# Side-chain chemistry of a minibinder for a BlaI/MecI repressor

The site on this BlaI/MecI family transcriptional repressor from Bacteroidota is chemically mixed. Leucines, isoleucines and aromatic rings lie among acids, lysines and glutamines, mostly on helices. A binder has to cover the nonpolar surface while leaving the polar groups with either water or a suitable partner.

Target sequence: MNNVQPTESELEILQVLWQFKKATVRQVHEVLASKRDIGYTTTLKLMQIMTEKKLLKRDTNQRVHIYQPIIGQSSVEQSLMQKIKKNLFRGSTSQLVIGALSSDPISQSELQEIRDYLNSYEKTNHSSNPPKP

The binder is a 71-residue minibinder that meets the target with an N-terminal loop and two helices.

Starting sequence: SEEYNPNVLTKRDLRISIRMANFNIDQARDKIKELRKAMGKKGAAPLVKKQKSLIKLLKIFAKMFQRAVNQ

The predicted pose of the binder on its target:
Amino acid sequence: MNNVQPTESELEILQVLWQFKKATVRQVHEVLASKRDIGYTTTLKLMQIMTEKKLLKRDTNQRVHIYQPIIGQSSVEQSLMQKIKKNLFRGSTSQLVIGALSSDPISQSELQEIRDYLNSYEKTNHSSNPPKP
Amino acid sequence: SEEYNPNVLTKRDLRISIRMANFNIDQARDKIKELRKAMGKKGAAPLVKKQKSLIKLLKIFAKMFQRAVNQ
Repeated sequence: MNNVQPTESELEILQVLWQFKKATVRQVHEVLASKRDIGYTTTLKLMQIMTEKKLLKRDTNQRVHIYQPIIGQSSVEQSLMQKIKKNLFRGSTSQLVIGALSSDPISQSELQEIRDYLNSYEKTNHSSNPPKP
Repeated sequence: SEEYNPNVLTKRDLRISIRMANFNIDQARDKIKELRKAMGKKGAAPLVKKQKSLIKLLKIFAKMFQRAVNQ
């Protein structure tokens, strides 16, 4: 699980399946084809390969096979974020955030929006608040 | 050519991270639509503001990752 990184094309398919929960090749292809030039056969082949790689599972009880993702969105995100933090930011979440803010011009109003988000995050996640000194 | 190393951050990893940030932005936009439909515009306003702030932060991260790809 931790050593599996989807390709860009595999991620595209996973993102459709994360939204739909389960789908046929036709259903996935219709979404991809609405966004870029891709053939049905290419989508089919990718989903077969992804099943062999254990990224997807396939239900063959019906004439038209139904696919579901094995790996979750948060698992992919966490794996990438840890890799980015380790390689660019010495494993530090605070250095990651500082780096992002320093790398892009940000207005005072945008900074206030981010501050408001962090305050609301702390409020809604207060149950994990550290104990008093 | 390039050897796979799961501990080395590649341009592919950065491009995937940009795609993930954009996917989260799309999910936040969909959440805004759901909130407005469920609670009305006035009732949803505080939660919509939270989603909009999240979108702004995600855009900053995506821009940071894109700059890293371009180097």

Structures and binding changes alike come from computational prediction, with nothing measured at the bench. Each candidate carries one mutation in the binder and is compared with the parent, meaning the best design so far.

Candidate 1. Phe23 to Lys ranks far worse than the starting design, which remains the parent. On helix 1, the phenyl ring lies against target Gln15, Trp18, Gln19 and Gln73. The lysine variant cannot be placed reliably, but a flexible, charged chain is probably a poor substitute for a flat ring beside tryptophan.

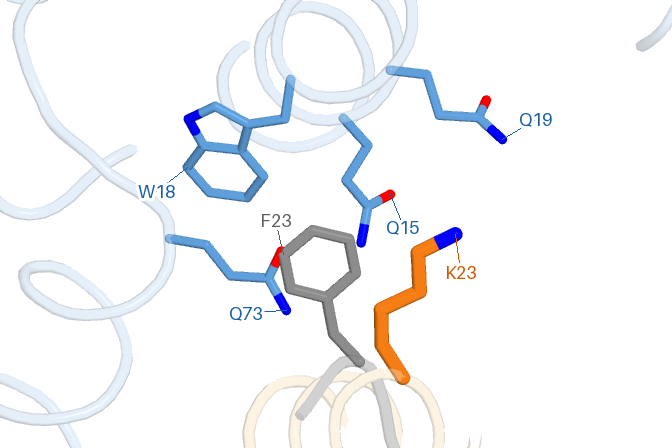
Phe23 to Lys near target Gln15, Trp18, Gln19 and Gln73, with the old side chain gray, the new one orange and target residues blue. Only one of the repeated predictions is pictured each time, with dashes for its possible hydrogen bonds; some don't hold up in repeat predictions, and the text doesn't count them.

Candidate 2. With Asp13 to Trp, predicted binding is weaker, and the mutation is dropped. The helix 1 aspartate rests against target Lys83 and forms a salt bridge with it. Tryptophan removes the charge and adds bulk, though the modelled complex is too uncertain to show which matters.

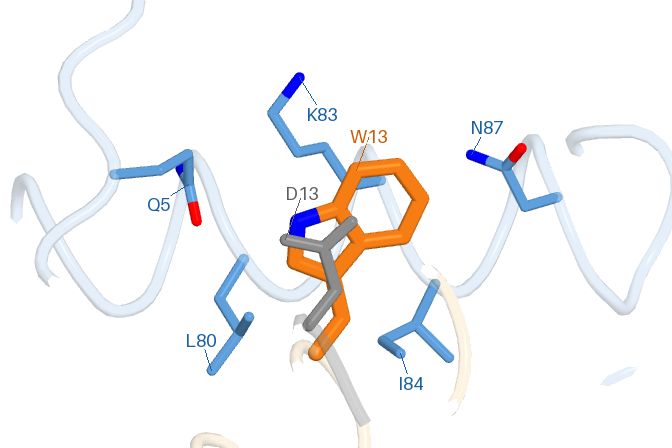
Asp13 to Trp, with target Leu80, Lys83, Ile84 and Asn87.

Candidate 3. Ser17 to Arg sends computed binding sharply down, so serine stays. This small helix 1 residue only grazes target Leu80 and Ile84. No dependable arrangement emerges for arginine, which may be too large or too polar for those neighbors.

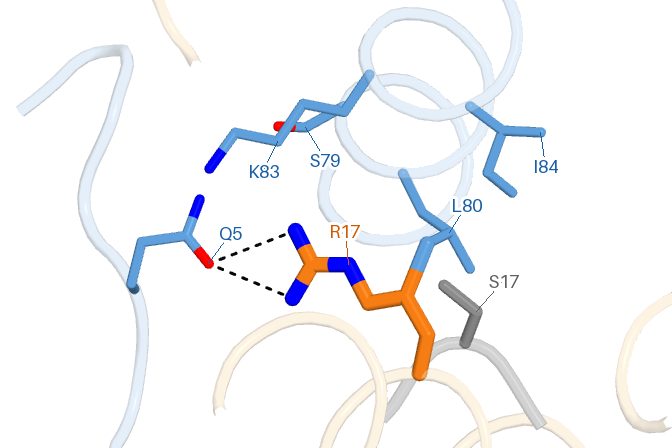
Ser17 to Arg beside target Leu80, Lys83 and Ile84.

Candidate 4. Phe23 to Asn greatly decreases predicted affinity and is discarded. The new contacts are unknown because the binder's placement is uncertain. A short amide presumably cannot cover the surface that phenylalanine occupies around target Trp18.

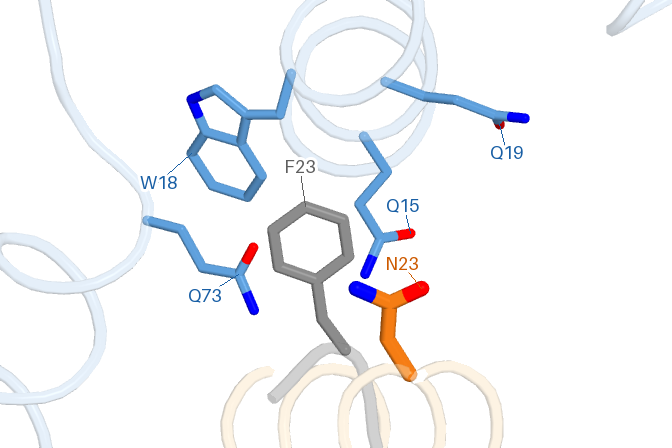
Phe23 to Asn among target Gln15, Trp18, Gln19 and Gln73.

Candidate 5. Ser53 to Thr ranks better and becomes the parent. On helix 2, serine donates a hydrogen bond to the backbone of target Glu113. Threonine instead nestles against target Glu113, Ile114 and Tyr117, and binder Leu57 gains contact with the latter two. The extra methyl group seems to improve the fit between the helices.

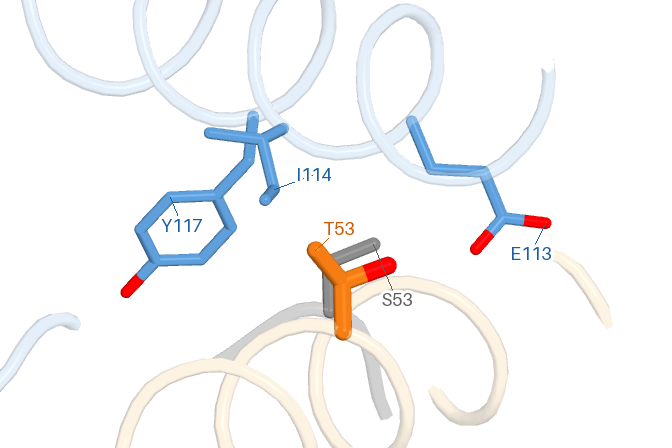
Ser53 to Thr, with target Glu113, Ile114 and Tyr117.

Candidate 6. Ile60 to Arg improves predicted binding and is carried forward. Isoleucine, on helix 2, touches target Ala100. Arginine keeps that contact, reaches target Ile106, hydrogen-bonds to the backbone of Leu101, Asp104 and Pro105, and forms a salt bridge with Glu110. Its guanidinium group likely suits the carbonyls exposed where a target helix gives way to a loop. Among the shifts elsewhere, binder Lys50 meets target Tyr117 as binder Leu57 leaves it.

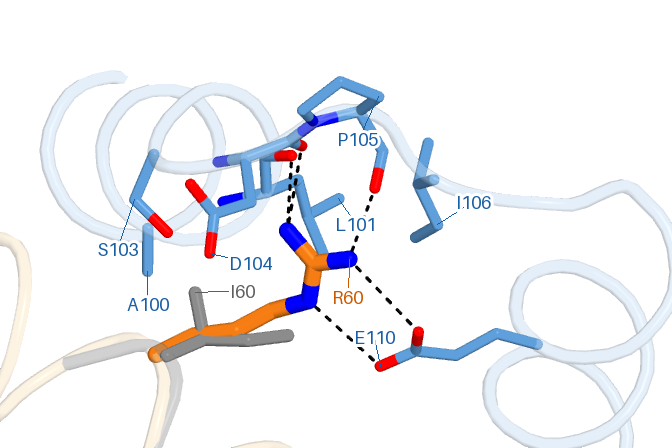
Ile60 to Arg, with target Ala100, Leu101, Asp104, Pro105, Ile106 and Glu110.

Candidate 7. For Ser17 to Trp, predicted binding is much weaker, and the parent stands. The indole presses against target Leu80 and Ile84, which serine hardly reaches. However, binder Met20 loses target Trp18, and binder Asn7 loses a backbone hydrogen bond to target Asn87. Together with the arginine result, this suggests that bulk here disturbs the surrounding interface.

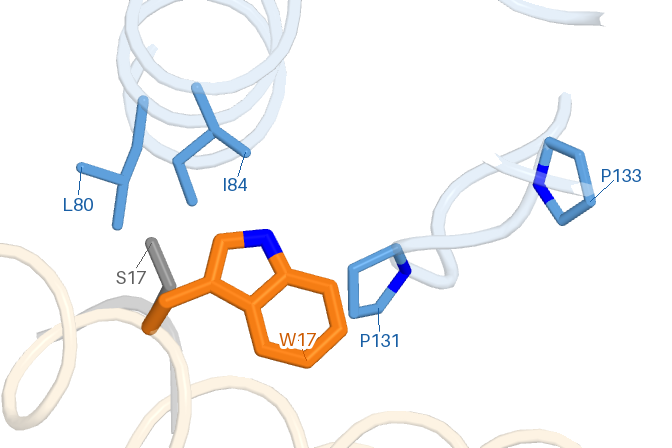
Ser17 to Trp beside target Leu80 and Ile84.

Candidate 8. Phe23 to Gln ranks worse and is set aside. Glutamine touches and hydrogen-bonds to target Gln15 but gives up the ring's contacts with Trp18 and Gln73. The new bond apparently does not repay the lost packing.

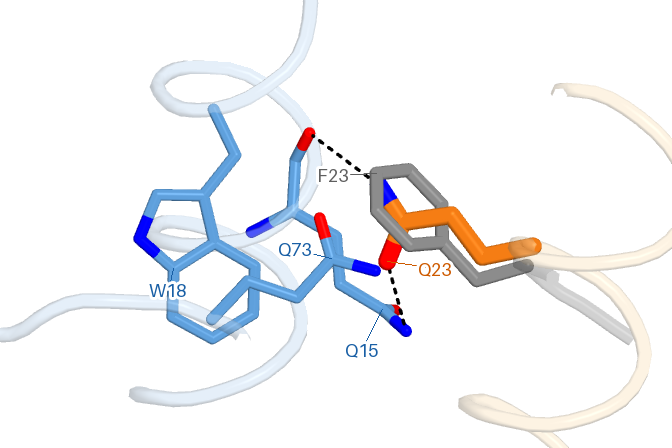
Phe23 to Gln, with target Gln15, Trp18 and Gln73.

Candidate 9. After Phe23 to Arg, predicted affinity decreases steeply, so phenylalanine remains. Arginine hydrogen-bonds to target Gln73 without covering Gln15 or Trp18. Contacts along the binder's loop rearrange, and binder Arg15 loses its salt bridge to target Glu8. Every polar replacement tried at position 23 fares poorly, which points to a need for nonpolar surface.

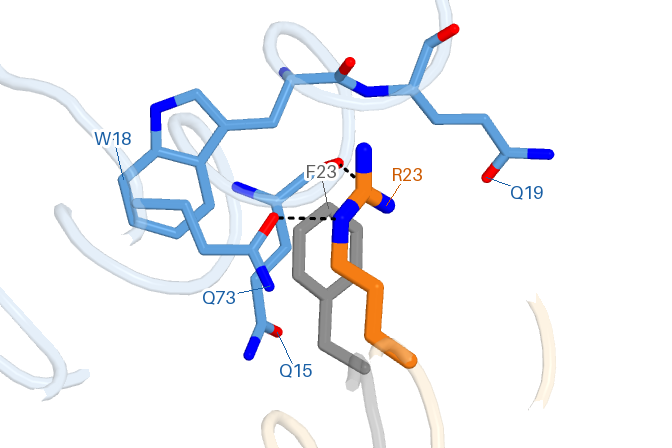
Phe23 to Arg among target Gln15, Trp18, Gln19 and Gln73.

Candidate 10. Arg19 to Met makes predicted binding stronger, giving a new parent. Arginine, on helix 1, contacts only target Leu11. Methionine lies against both Glu8 and Leu11 and has a backbone hydrogen bond with target Gln15, while binder Tyr4 picks up target Gln5. A flexible, uncharged chain is plausibly a better neighbor for the leucine.

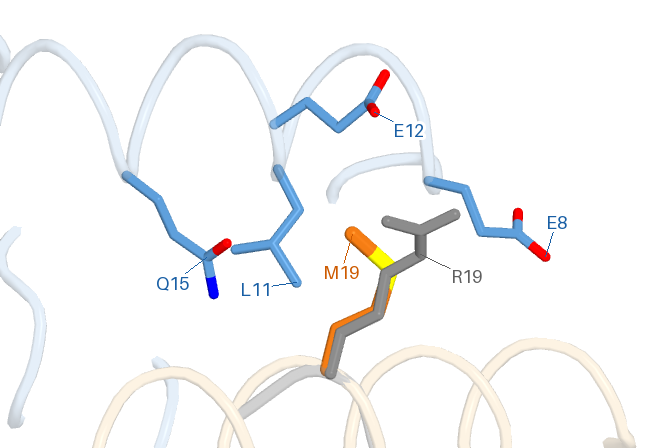
Arg19 to Met, with target Glu8, Leu11, Glu12 and Gln15.

Candidate 11. Leu9 to Trp reduces predicted binding and is not kept. From the binder's loop, leucine fits among target Lys83, Ile84, Asn87 and Leu88. Tryptophan retains only Lys83, and the backbone hydrogen bond from binder Val8 to that lysine disappears. The indole is probably too large to sit where leucine does.

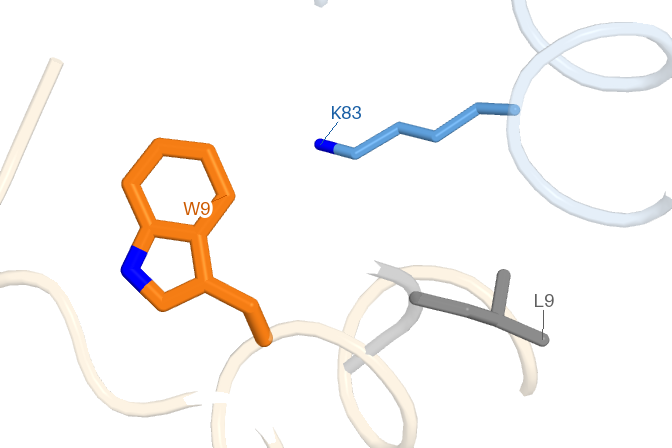
Leu9 to Trp near target Lys83, with the old binder superimposed on the new pose.

Candidate 12. Lys63 to Met leaves predicted binding essentially unchanged, and the parent is retained. The helix 2 lysine leans on target Asp104 and forms a salt bridge, whereas methionine scarcely reaches it. That ion pair seems to add little, perhaps because binder Arg60 and Arg67 also engage Asp104.

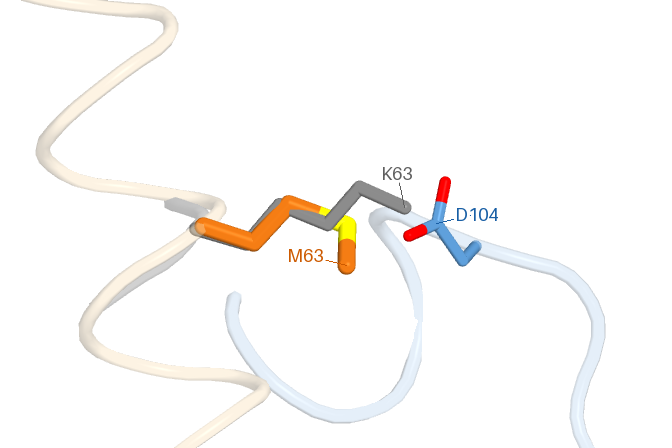
Lys63 to Met beside target Asp104.

Candidate 13. With Arg60 to Gly, computed binding goes down, so arginine stays. Glycine only skims target Ala100, Ser103 and Asp104, forfeiting the hydrogen bonds to the target backbone and the salt bridge to Glu110. Binder Lys56 switches from target Glu113 to Glu110, evidently without making up the loss. Glycine may also loosen the helix.

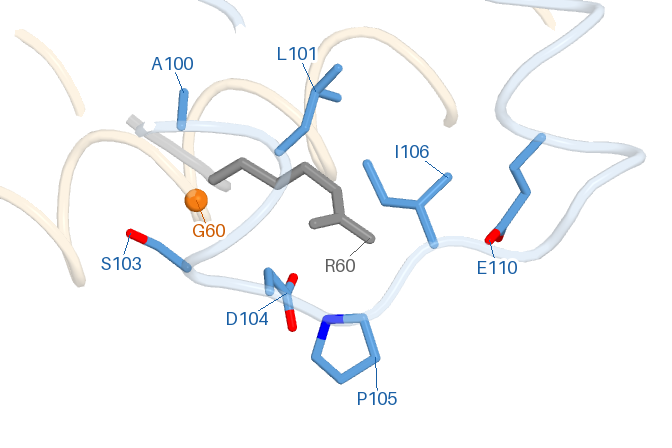
Arg60 to Gly, with target Ala100, Ser103, Asp104 and Glu110.

Candidate 14. Leu54 to Lys ranks about level with the parent and is not adopted. Leucine, on helix 2, sits against target Tyr117, and lysine makes only marginal contact with it. This particular contact therefore appears dispensable.

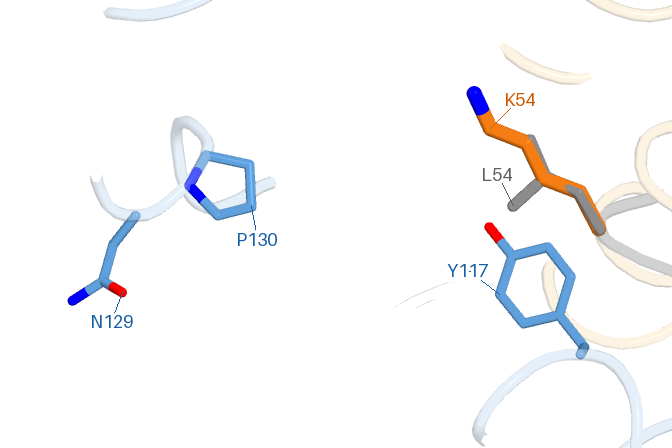
Leu54 to Lys near target Tyr117, Asn129 and Pro130.

Candidate 15. Asp13 to Asn has little effect on predicted affinity, and the parent keeps aspartate. Asparagine touches target Leu80 in place of aspartate's hydrogen bond to Gln5 and salt bridge with Lys83. Since the charge can go at little cost, size is the likelier reason for the earlier tryptophan result here.

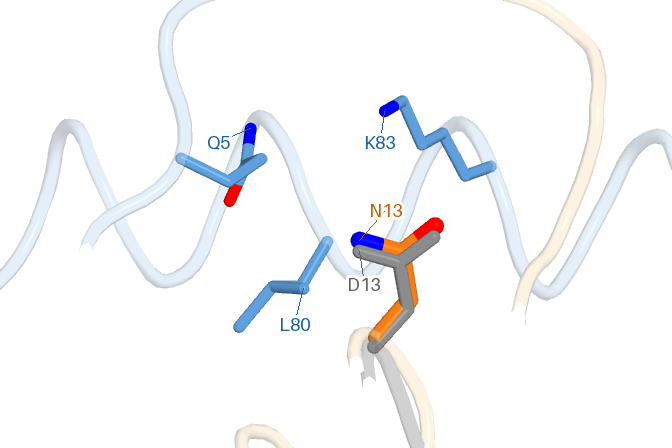
Asp13 to Asn, with target Gln5, Leu80 and Lys83.

Candidate 16. Under Lys63 to Arg, computed binding holds roughly steady, and lysine is kept. Arginine preserves the salt bridge to target Asp104 without lysine's close packing, and binder Arg60 loses contact with target Ala100. As with methionine, the position looks tolerant.

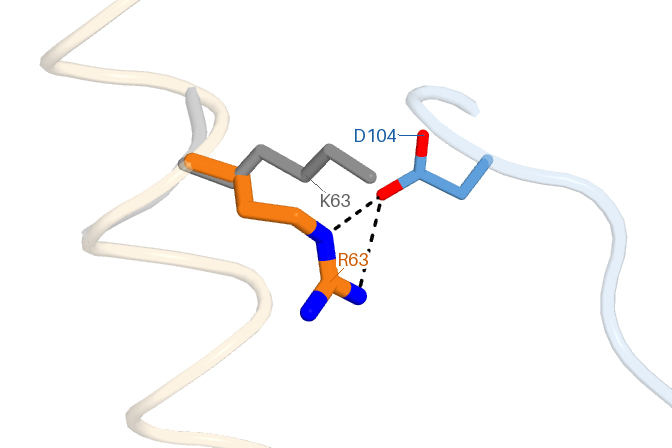
Lys63 to Arg beside target Asp104.

Candidate 17. Leu54 to Asp weakens predicted binding and is dropped. Like lysine, aspartate all but loses target Tyr117, but now binder Thr53 also pulls away from target Glu113 and Ile114. A negative charge may be unwelcome near this acidic target helix, and aspartate's low helix propensity could contribute.

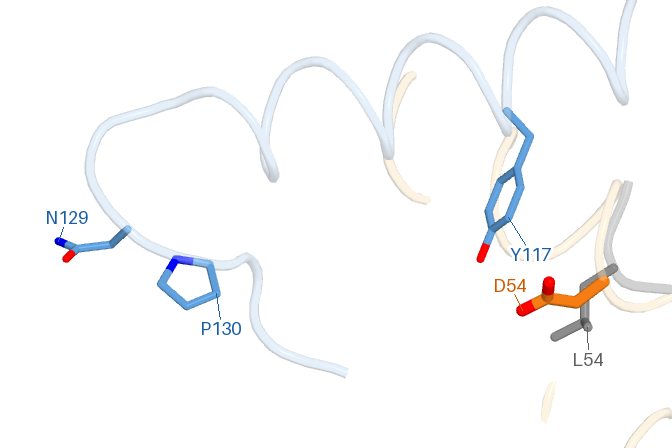
Leu54 to Asp near target Tyr117, Asn129 and Pro130.

Candidate 18. Ile16 to Leu increases predicted affinity and is kept. Both isomers reach from helix 1 to target Leu11 and Leu80, but leucine trades Thr7 for Glu8. Binder Asp13 gains contact with target Leu80, and binder Asn7 regains a hydrogen bond to target Lys86. Moving the branch point away from the backbone may help both fit and helix stability, though the contacts alone do not settle the cause.

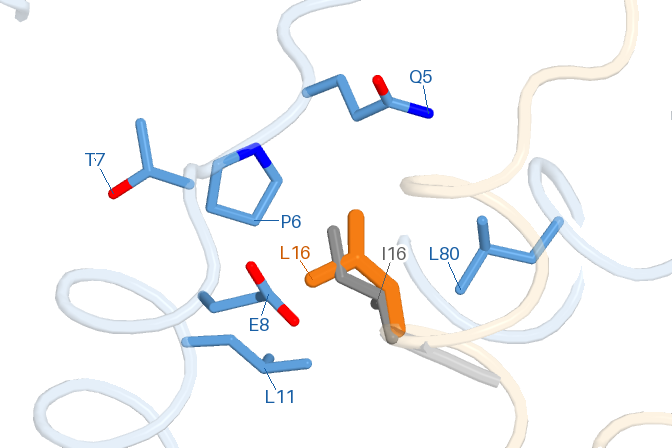
Ile16 to Leu, with target Thr7, Glu8, Leu11 and Leu80.

The best design overall is candidate 18, which combines Ser53 to Thr, Ile60 to Arg, Arg19 to Met and Ile16 to Leu. It ranks far better than the starting design, and its interface is predicted with confidence.

Final sequence: SEEYNPNVLTKRDLRLSIMMANFNIDQARDKIKELRKAMGKKGAAPLVKKQKTLIKLLKRFAKMFQRAVNQ

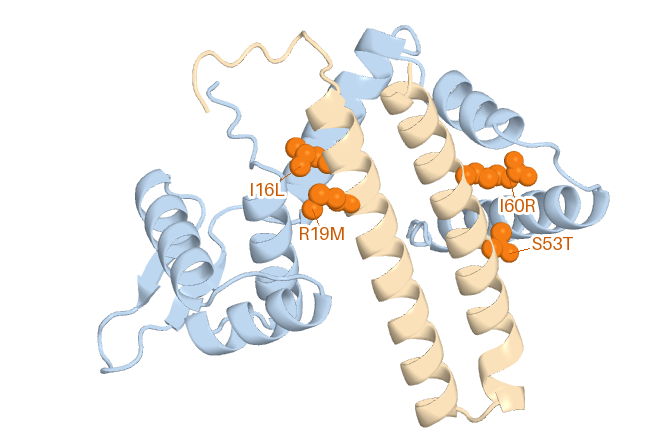
The whole final complex, with the target pale blue, the binder pale orange and side chains that differ from the start as orange spheres.

For this target, the predictions favor well-fitted nonpolar side chains along the binder's loop and first helix. Binder Leu9 sits by target Ile84 and Leu88, binder Leu16, Met19 and Met20 surround target Leu11, and binder Phe23 covers target Trp18 and the adjacent glutamines. On the second helix, they favor threonine at binder position 53, against target Ile114 and Tyr117. At position 60 they favor arginine, whose long chain brings hydrogen-bond donors to the target backbone and a positive charge to target Glu110.

They disfavor polar or charged replacements for binder Phe23, bulky residues at position 17, tryptophan at 9 or 13, aspartate at 54 and glycine at 60. Position 54 tolerates lysine, and the salt bridges from binder Asp13 and Lys63 can each be given up with little change in predicted binding, so a contact seen in a model is not necessarily one the interface depends on.